The starting design was a nanobody modelled against a DUF982 domain-containing protein from Phyllobacterium zundukense, with its CDR loops resting on a mostly helical patch of the target.

Target sequence: MRNRPFPYVTIMTERVGRMHNVSSVEEAAEWLVMYWPRKHGEKLEAARRACLDCLEGTVTCTAARDAFIDAAKEADIYIRQQKV

Starting nanobody: QVQLQESGGGLVQAGGSLRLSCAASGRTSHSFLVGWFRQAPGKEREFVAAIIWLLGTTKYVDSVKGRFTISRDNSKNTVYLEMNSLKPEDTAVYYCGAGSLLGLTLYDPSSYKYWGQGTQVTVSS

Modelled complex:
């Protein structure tokens, strides 16, 4: 399975003042399942679907990244994204 | 359609070790992670540990942290659970379950779609 990189998205971690750069679809999917601060959310589920679709090759990494950003904003952990 | 087969269970003395295997076959690309769960007699199936196939990231329930290690070998489509410093309270049937990216709640066994038949682990005092 190929690595699906994208320009990083910076999110807040569980520890206050700690940040993490997410820079691939695989890593985004990991965060959406393993470390997400909310159990439910419309943007969360859309991001999971976009990541799955990207890993299956039916949507772009950009589409998955955009969905992940929306989910991070919904969860109030979005900080910034890599300038491109 | 993911098929899972556990192996490696058995009887050990307290303080002993066992290594469980979960061999996956079929459409394994539909499995995002594998979770190990256990069920003692009269209790509900409970989360033990999970690993993500792609990145190898792991999660453990607190009661096994430092004693159990989950790992995977992607070339064999197999996940391992190394259990050290075993205690009588670890006695249970251990199941591996495969979770997809959609609809998964990590700690909730009902959100996993595919399961093995289980392997018995018995730790005597």
């Amino acid at each position: 399975m190929r690595n699906r990189p994208f320009p990083y998205v910076t999110i807040m971690t569980e520890r206050v003042g700690r940040m993490h750069n997410v820079s691939s679809v695989e890593e985004a999917a990991e965060w959406l399942v393993m470390y997400w601060p909310r159990k439910h959310g419309e943007k969360l589920e859309a991001a999971r679907r976009a990541c799955l679709d990207c890993l299956e090759g039916t949507v772009t990494c950009t589409a998955a990244r955009d969905a992940f950003i929306d989910a991070a904003k919904e969860a109030d952990i979005y900080i910034r994204q890599q300038k491109v | 359609q993911v098929q899972l087969q556990e192996s490696g269970g058995g009887l050990v003395q307290a303080g002993g070790s066992l290594r469980l295997s979960c061999a996956a076959s079929g459409r394994t690309s539909h499995s995002f992670l594998v979770g190990w769960f256990r069920q003692a007699p009269g209790k509900e199936r409970e989360f033990v540990a999970a690993i993500i196939w792609l990145l190898g990231t792991t999660k453990y329930v607190d009661s096994v942290k430092g004693r159990f290690t989950i790992s995977r070998d992607n070339s064999k489509n197999t996940v391992y659970l190394e259990m050290n410093s075993l205690k009588p309270e670890d006695t249970a049937v251990y199941y591996c379950g495969a979770g997809s990216l959609l609809g998964l709640t990590l700690y909730d066994p009902s959100s996993y779609k595919y399961w093995g038949q289980g392997t018995q682990v018995t730790v005597s005092s």

All structures and outcomes here were computed, by predicting each complex and scoring its interface, and none was measured. Residues are numbered sequentially along each chain, not by an antibody scheme.

In CDR1, Phe32 lay against target Ala29 and Val33. In CDR2, Ile52 covered target Glu30 and Met34, Leu54 reached target Met1, Glu26 and Leu55, the binder's own Leu55 leaned on target Glu26 and Glu30, and Thr57 hydrogen-bonded to that same Glu30. In CDR3, Leu101 sat among target Ala29, Arg48, Cys51 and Leu52, and Leu102 met target Arg48, Arg49 and Leu52. The backbone of Leu104 hydrogen-bonded to target Arg48, and Leu106 touched target Met34. Each mutant was made from the best design so far, the incumbent, and compared with it.

The first mutant changed Leu101 to Tyr and Leu106 to Tyr in CDR3, and was far inferior by the score. Leu101 had occupied the patch around target Cys51 and Leu52, while Leu106 had rested on target Met34. The mutant could not be placed reliably, so its contacts were unknown. The larger rings may have crowded these sites, but neither change could be blamed alone.

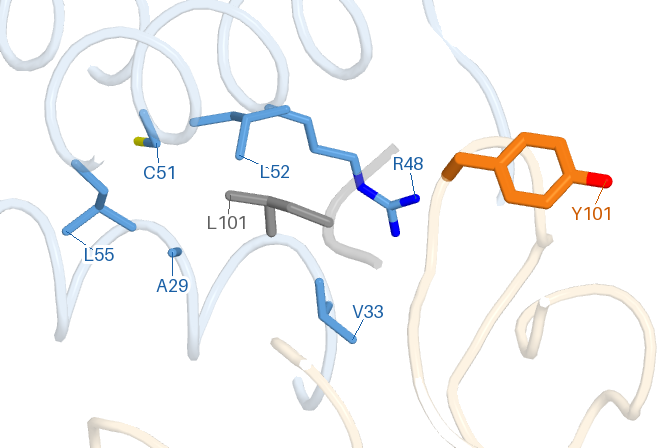
Leu101 to Tyr, laid onto the incumbent's pose, with the old side chain gray, the new one orange and target Ala29, Val33, Arg48, Cys51, Leu52 and Leu55 blue. Each close-up shows one of several predicted models, with close polar atoms joined by dashes; some don't hold up in repeat predictions, and the text doesn't count them.

Leu33 to Ile in CDR1, with Leu54 to Phe in CDR2, gave a markedly inferior score. Binder residue 33 went from grazing target Val33 and Met34 to packing against Val33. Phe54 kept target Glu26 and Leu55 but exchanged Met1 for Ala29. Although contacts formed elsewhere, binder Phe32 lost its hold on target Ala29 and Val33, suggesting that the new side chains had displaced a useful neighbour.

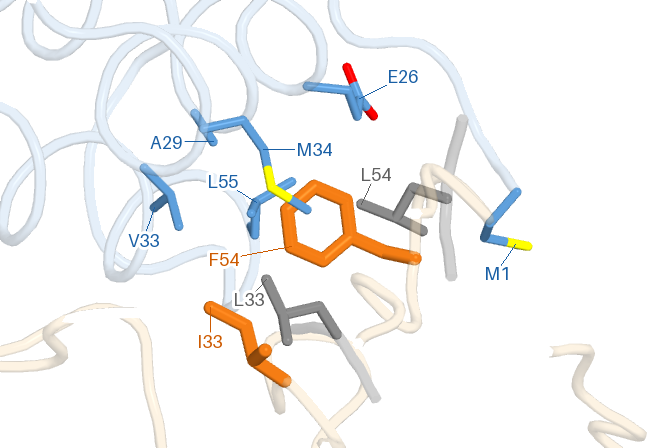
Leu54 to Phe and Leu33 to Ile, with target Met1, Glu26, Ala29, Val33, Met34 and Leu55.

Changing His30 to Thr in CDR1 and Thr57 to Leu in CDR2 left the mutant far inferior by the score. No dependable pose emerged. His30 had only brushed target Glu56, whereas Thr57 had made a hydrogen bond to target Glu30 that a leucine side chain cannot supply. That made position 57 the likelier cause.

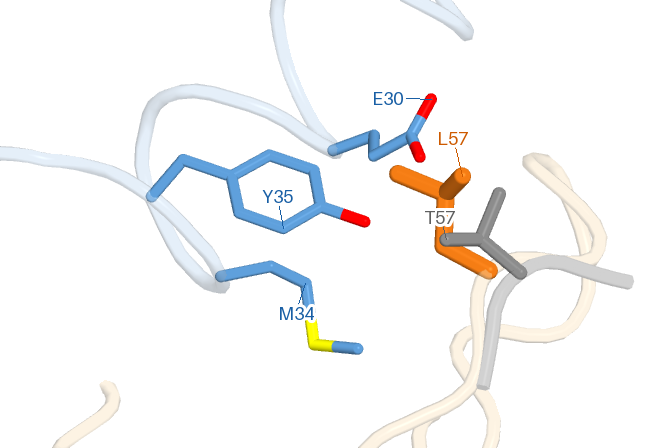
Thr57 to Leu, laid onto the incumbent's pose beside target Glu30, Met34 and Tyr35.

The next mutant combined binder Leu55 to Tyr with Lys59 to Tyr, both in CDR2, and its score was inferior by a wide margin. The leucine had lain along target Glu26 and Glu30, and the lysine had just reached target Met34. The new complex was too uncertain for its contacts to explain the loss.

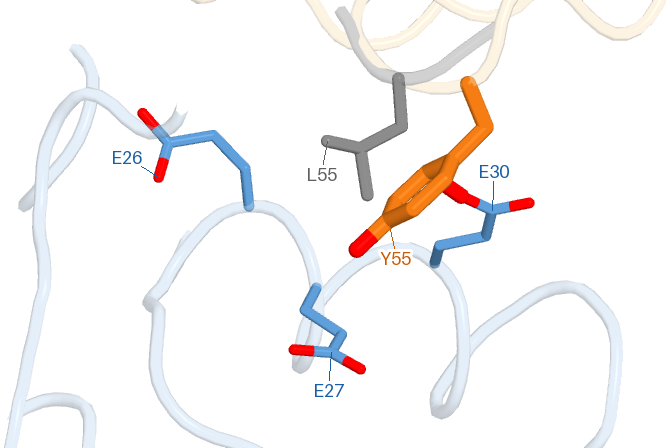
Binder Leu55 to Tyr, with target Glu26, Glu27 and Glu30.

Phe32 to Leu with Ile52 to Tyr also proved greatly inferior by the score. The original residues had covered adjoining surface on the target, Ala29 and Val33 for the phenylalanine and Glu30 and Met34 for the isoleucine. Shrinking one while enlarging the other may have spoiled that fit, though there was no trustworthy pose to check.

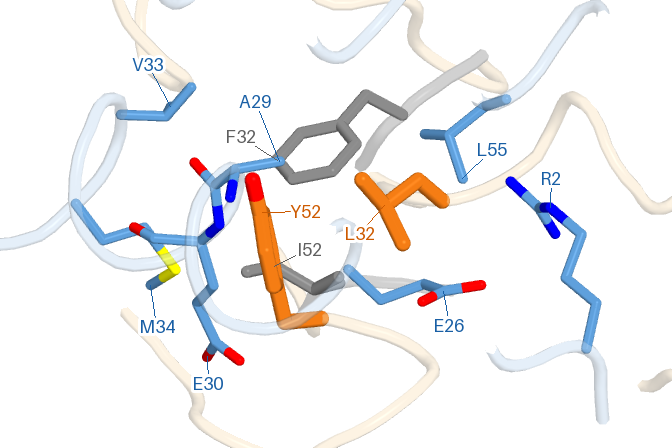
Ile52 to Tyr and Phe32 to Leu, with target Arg2, Glu26, Ala29, Glu30, Val33, Met34 and Leu55.

Thr57 to Ala, on its own, was far inferior by the score. Alanine still touched target Glu30 but could not hydrogen-bond to it. Binder Phe32 also came away from target Ala29 and Val33, and Leu101 traded target Cys51 for Val33. The threonine hydroxyl probably both satisfied the carboxylate and helped hold the nanobody in register.

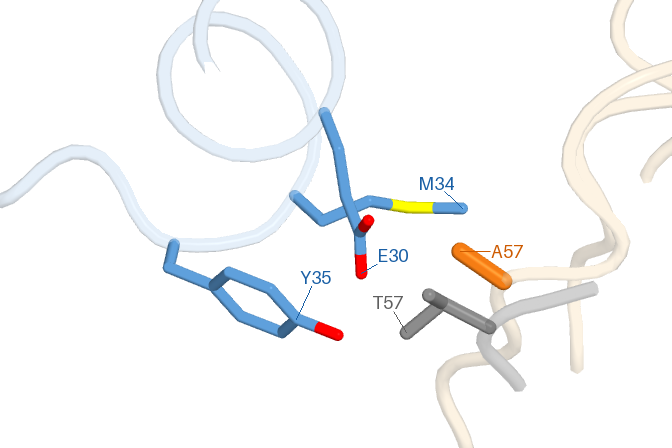
Thr57 to Ala, with target Glu30, Met34 and Tyr35.

With Leu54 to Ala in CDR2 and Leu104 to Tyr in CDR3, the score was much inferior. Alanine removed most of the side chain that had reached target Met1, Glu26 and Leu55. Leu104 had bonded to target Arg48 through its backbone, which tyrosine could also do unless its ring shifted the loop. The prediction settled on no reliable arrangement, leaving the cause open.

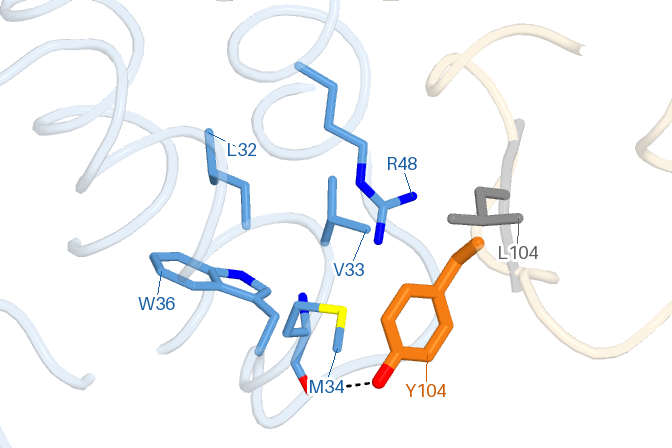
Leu104 to Tyr, with target Leu32, Val33, Met34, Trp36 and Arg48.

Leu102 to Ile and Thr105 to Asp, both in CDR3, made a mutant superior by the score. Ile102 packed against target Arg48, Arg49 and Leu52, as the leucine had. Thr105 had lacked a steady partner, whereas Asp105 came just within reach of target Lys39. Attraction between these opposite charges may have helped, although this mutant did not separate the changes. Both were carried forward in the new incumbent.

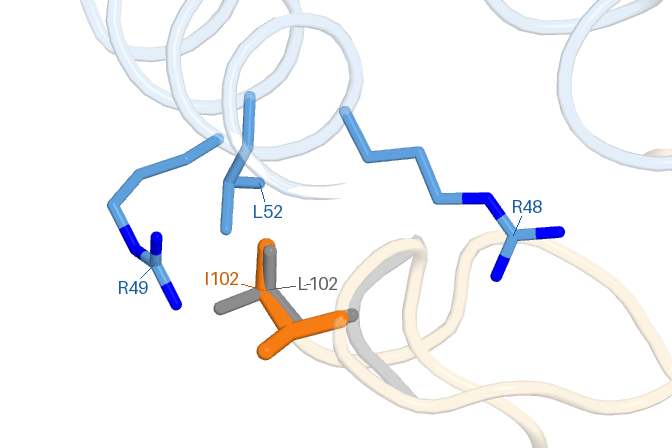
Leu102 to Ile, with target Arg48, Arg49 and Leu52.

Binder Leu55 to Ile, paired with Asp105 to Gly, was far inferior to that incumbent by the score. Its placement on the target was uncertain. Isoleucine branches closer to the backbone and may have fitted less well along target Glu26 and Glu30. Glycine removed the charge near target Lys39 and may also have loosened CDR3.

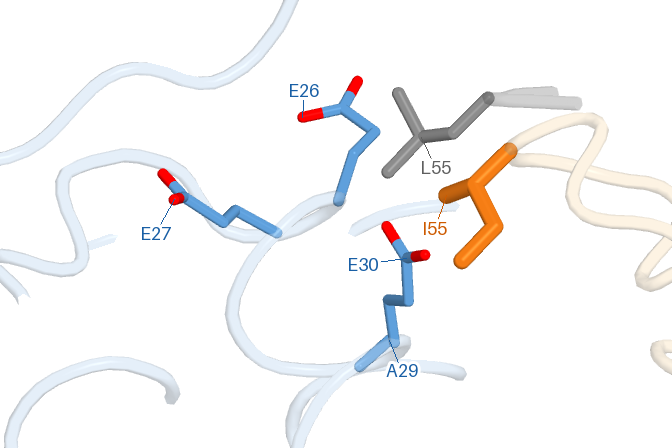
Binder Leu55 to Ile, with target Glu26, Glu27, Ala29 and Glu30.

Ile52 to Val together with Thr58 to Ser, in CDR2, yielded a superior score. Val52 stayed on target Glu30 and Met34, and Ser58 skimmed target Tyr35 as well as Met34. Nearby, binder Phe32 gained target Glu30, binder Leu55 gained target Glu27, and Thr57 gained target Tyr35. The slightly smaller side chains may have let the loops settle closer. This mutant became the incumbent.

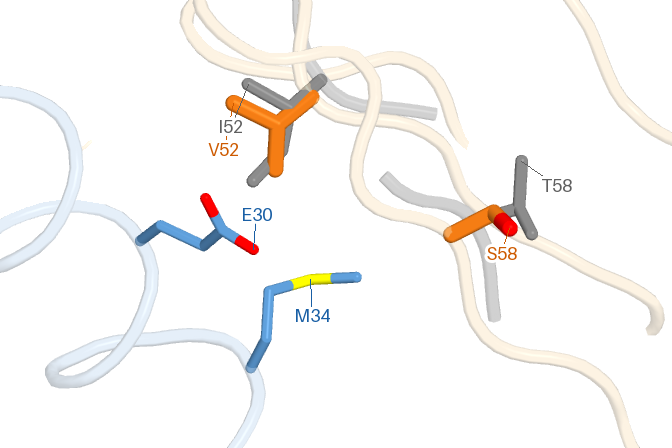
Ile52 to Val and Thr58 to Ser, with target Glu30 and Met34.

A mutant carrying binder Leu55 to His and Leu101 to Tyr came out heavily inferior by the score. One leucine had spanned target Glu26, Glu27 and Glu30, and the other had sat by target Ala29, Arg48, Cys51 and Leu52. As with earlier changes at these positions, no credible pose was found. Both sites may favour leucine's shape, but neither was changed alone.

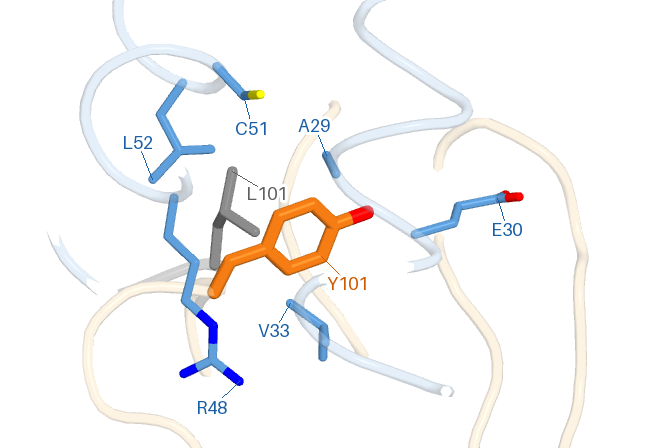
Leu101 to Tyr, with target Ala29, Glu30, Val33, Arg48, Cys51 and Leu52.

Ile102 to Glu was far inferior by the score. The glutamate formed a salt bridge with target Arg49 but gave up the packing on target Arg48 and Leu52, and binder Leu101 lost Arg48 too. Arginine has a long hydrocarbon stem beneath its charged tip. Covering those stems and the adjacent leucine apparently mattered more here than pairing a charge.

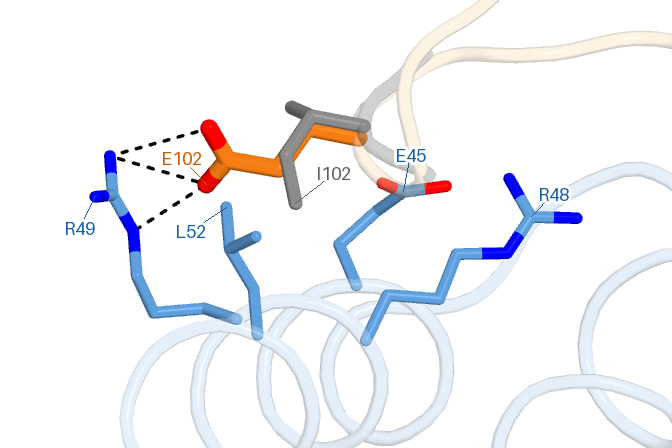
Ile102 to Glu, with target Glu45, Arg48, Arg49 and Leu52.

Changing Lys59 to His produced an inferior score. In the incumbent, this CDR2 lysine hydrogen-bonded to the backbone of target Met34, whereas histidine only packed against that residue. CDR3 picked up contacts with target Arg48 and Val33, but binder Leu55 lost target Glu27 and Thr57 lost target Tyr35. Histidine probably lacked the reach to preserve the bond.

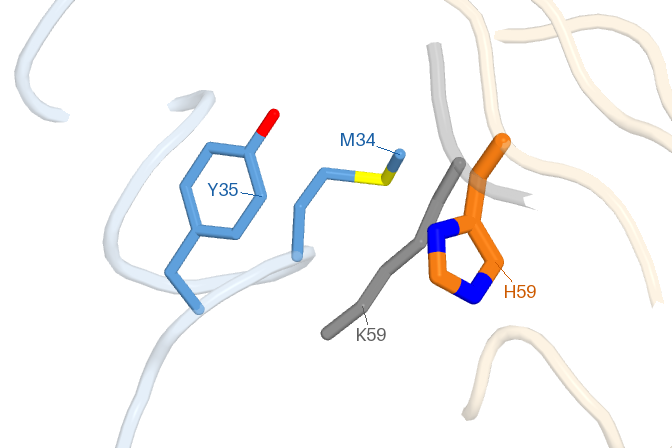
Lys59 to His, with target Met34 and Tyr35.

At the same position, Lys59 to Tyr was far inferior to the incumbent by the score. Tyrosine hydrogen-bonded to target Glu30 and Tyr35 and lay against Met34 and Tyr35, but the bond to the Met34 backbone was gone. The shifts seen with histidine recurred, and Val52 also lost target Met34. Both rings seemed to disturb the seating of CDR2 in a way that new contacts did not repay.

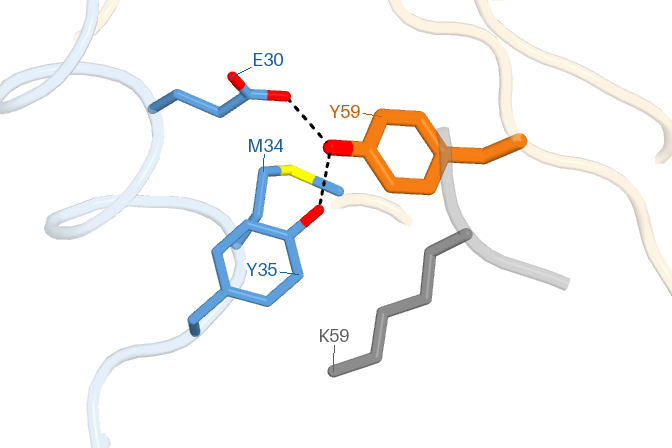
Lys59 to Tyr, with target Glu30, Met34 and Tyr35.

Val52 to Tyr with Leu106 to Tyr scored as inferior. Tyr52 retained target Glu30 and Met34, added Ala29 and bonded to the backbone of Glu26, while Tyr106 stayed on target Met34. Binder His30 gained a hydrogen bond to target Glu56, but Phe32 moved from target Ala29, Glu30 and Val33 to target Leu52 and Leu55. The bulk of Tyr52 may have pushed it aside.

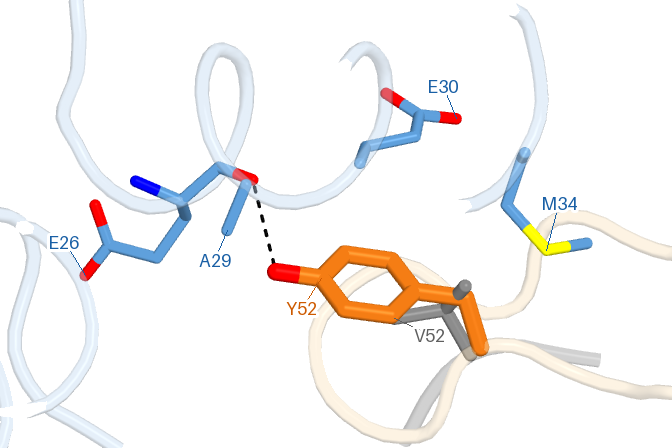
Val52 to Tyr, with target Glu26, Ala29, Glu30 and Met34.

Thr57 to Ile and Ser58 to Asn together made the score sharply inferior. Thr57 had bonded to target Glu30 and rested on Tyr35, while Ser58 had made only glancing contact. The mutant's pose was unresolved. Isoleucine keeps threonine's branching but lacks its hydroxyl, so the result agreed with those for leucine and alanine, though Asn58 may have contributed.

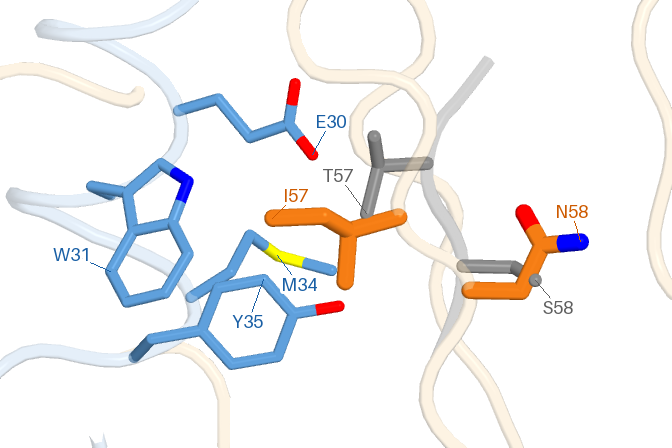
Thr57 to Ile and Ser58 to Asn, laid onto the incumbent's pose, with target Glu30, Trp31, Met34 and Tyr35.

The reversion Ile102 to Leu was about level with the incumbent by the score. Either side chain covered target Arg48, Arg49 and Leu52, so the site appeared to accept both shapes. This suggested that Asp105 accounted for the earlier gain in CDR3, although CDR2 had changed in the meantime. Ile102 was kept.

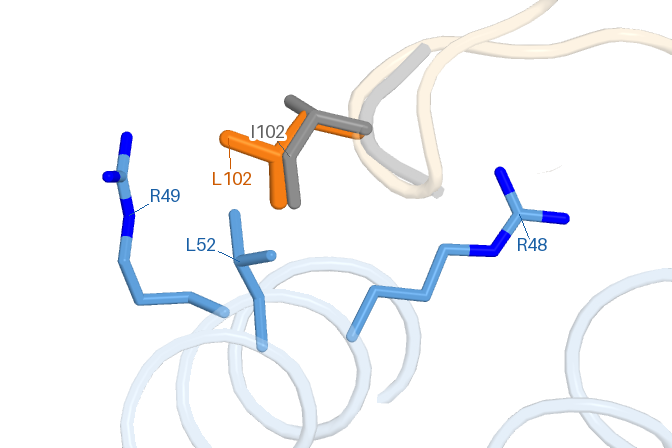
Ile102 to Leu, with target Arg48, Arg49 and Leu52.

Val52 to Thr was superior by the score. Threonine, close to valine in shape, preserved the packing on target Glu30 and Met34 and added a hydrogen bond to Glu30. Binder Lys59 also settled against target Met34 and Tyr35. The likely benefit was another polar partner for the carboxylate with no extra bulk. Thr52 passed into the incumbent.

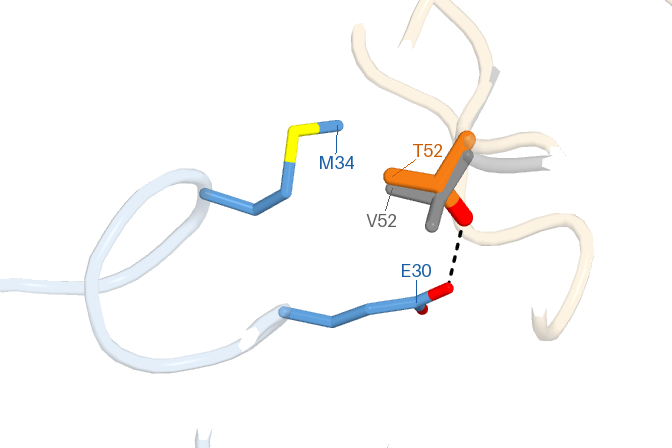
Val52 to Thr, with target Glu30 and Met34.

Phe32 to His in CDR1, with Gly103 to Arg in CDR3, gave a far inferior score. His32 left target Ala29, Glu30 and Val33 for target Leu52. Arg103 only brushed target Arg48, where glycine had grazed both Glu45 and Arg48. Ser58 gained a backbone hydrogen bond to target Tyr35, but binder Leu54, Lys59 and Leu101 lost packing on target Leu55, Met34 and Arg48, respectively. A more polar ring, a positive charge near Arg48, or both could have been responsible.

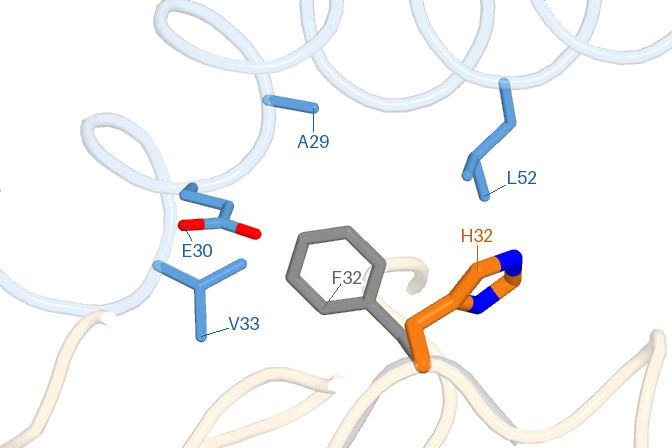
Phe32 to His, with target Ala29, Glu30, Val33 and Leu52.

The best design overall carried Ile52 to Thr, Thr58 to Ser, Leu102 to Ile and Thr105 to Asp. It was far superior to the start by the score, and its interface was predicted with confidence, including a salt bridge from Asp105 to target Lys39.

Final nanobody: QVQLQESGGGLVQAGGSLRLSCAASGRTSHSFLVGWFRQAPGKEREFVAAITWLLGTSKYVDSVKGRFTISRDNSKNTVYLEMNSLKPEDTAVYYCGAGSLIGLDLYDPSSYKYWGQGTQVTVSS

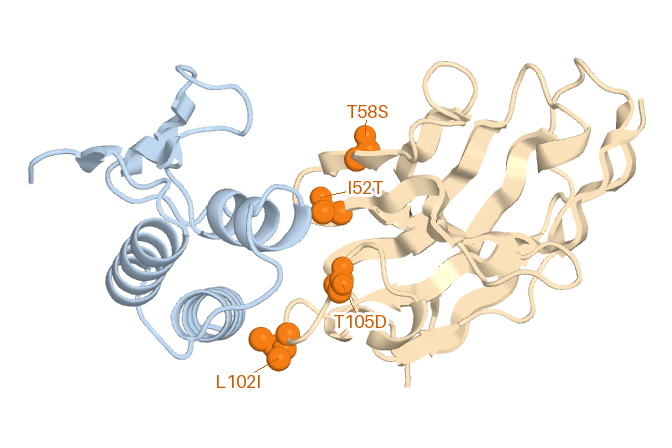
The whole final complex, with the target pale blue, the binder pale orange and the side chains that differ from the start as orange spheres.

The predictions favoured a binder that met target Glu30 with small hydroxyl-bearing side chains, threonine at both 52 and 57, and reached the backbone of target Met34 with lysine at 59. Around these hydrogen bonds they favoured nonpolar packing: Phe32 over target Ala29 and Val33, and leucine or isoleucine at 102 across target Arg48, Arg49 and Leu52. Binder leucines at 54, 55, 101, 104 and 106 completed the interface, and an acidic residue at 105 appeared to suit target Lys39, though these positions were only changed in pairs.

The predictions disfavoured removing the hydroxyl at binder position 57, placing a ring at 59 or putting glutamate at 102. With less certainty, they also disfavoured tyrosine at 52, rings in place of the interface leucines, and changes that dislodged Phe32. A new hydrogen bond or salt bridge tended to help the modelled interface only when the surrounding packing was preserved.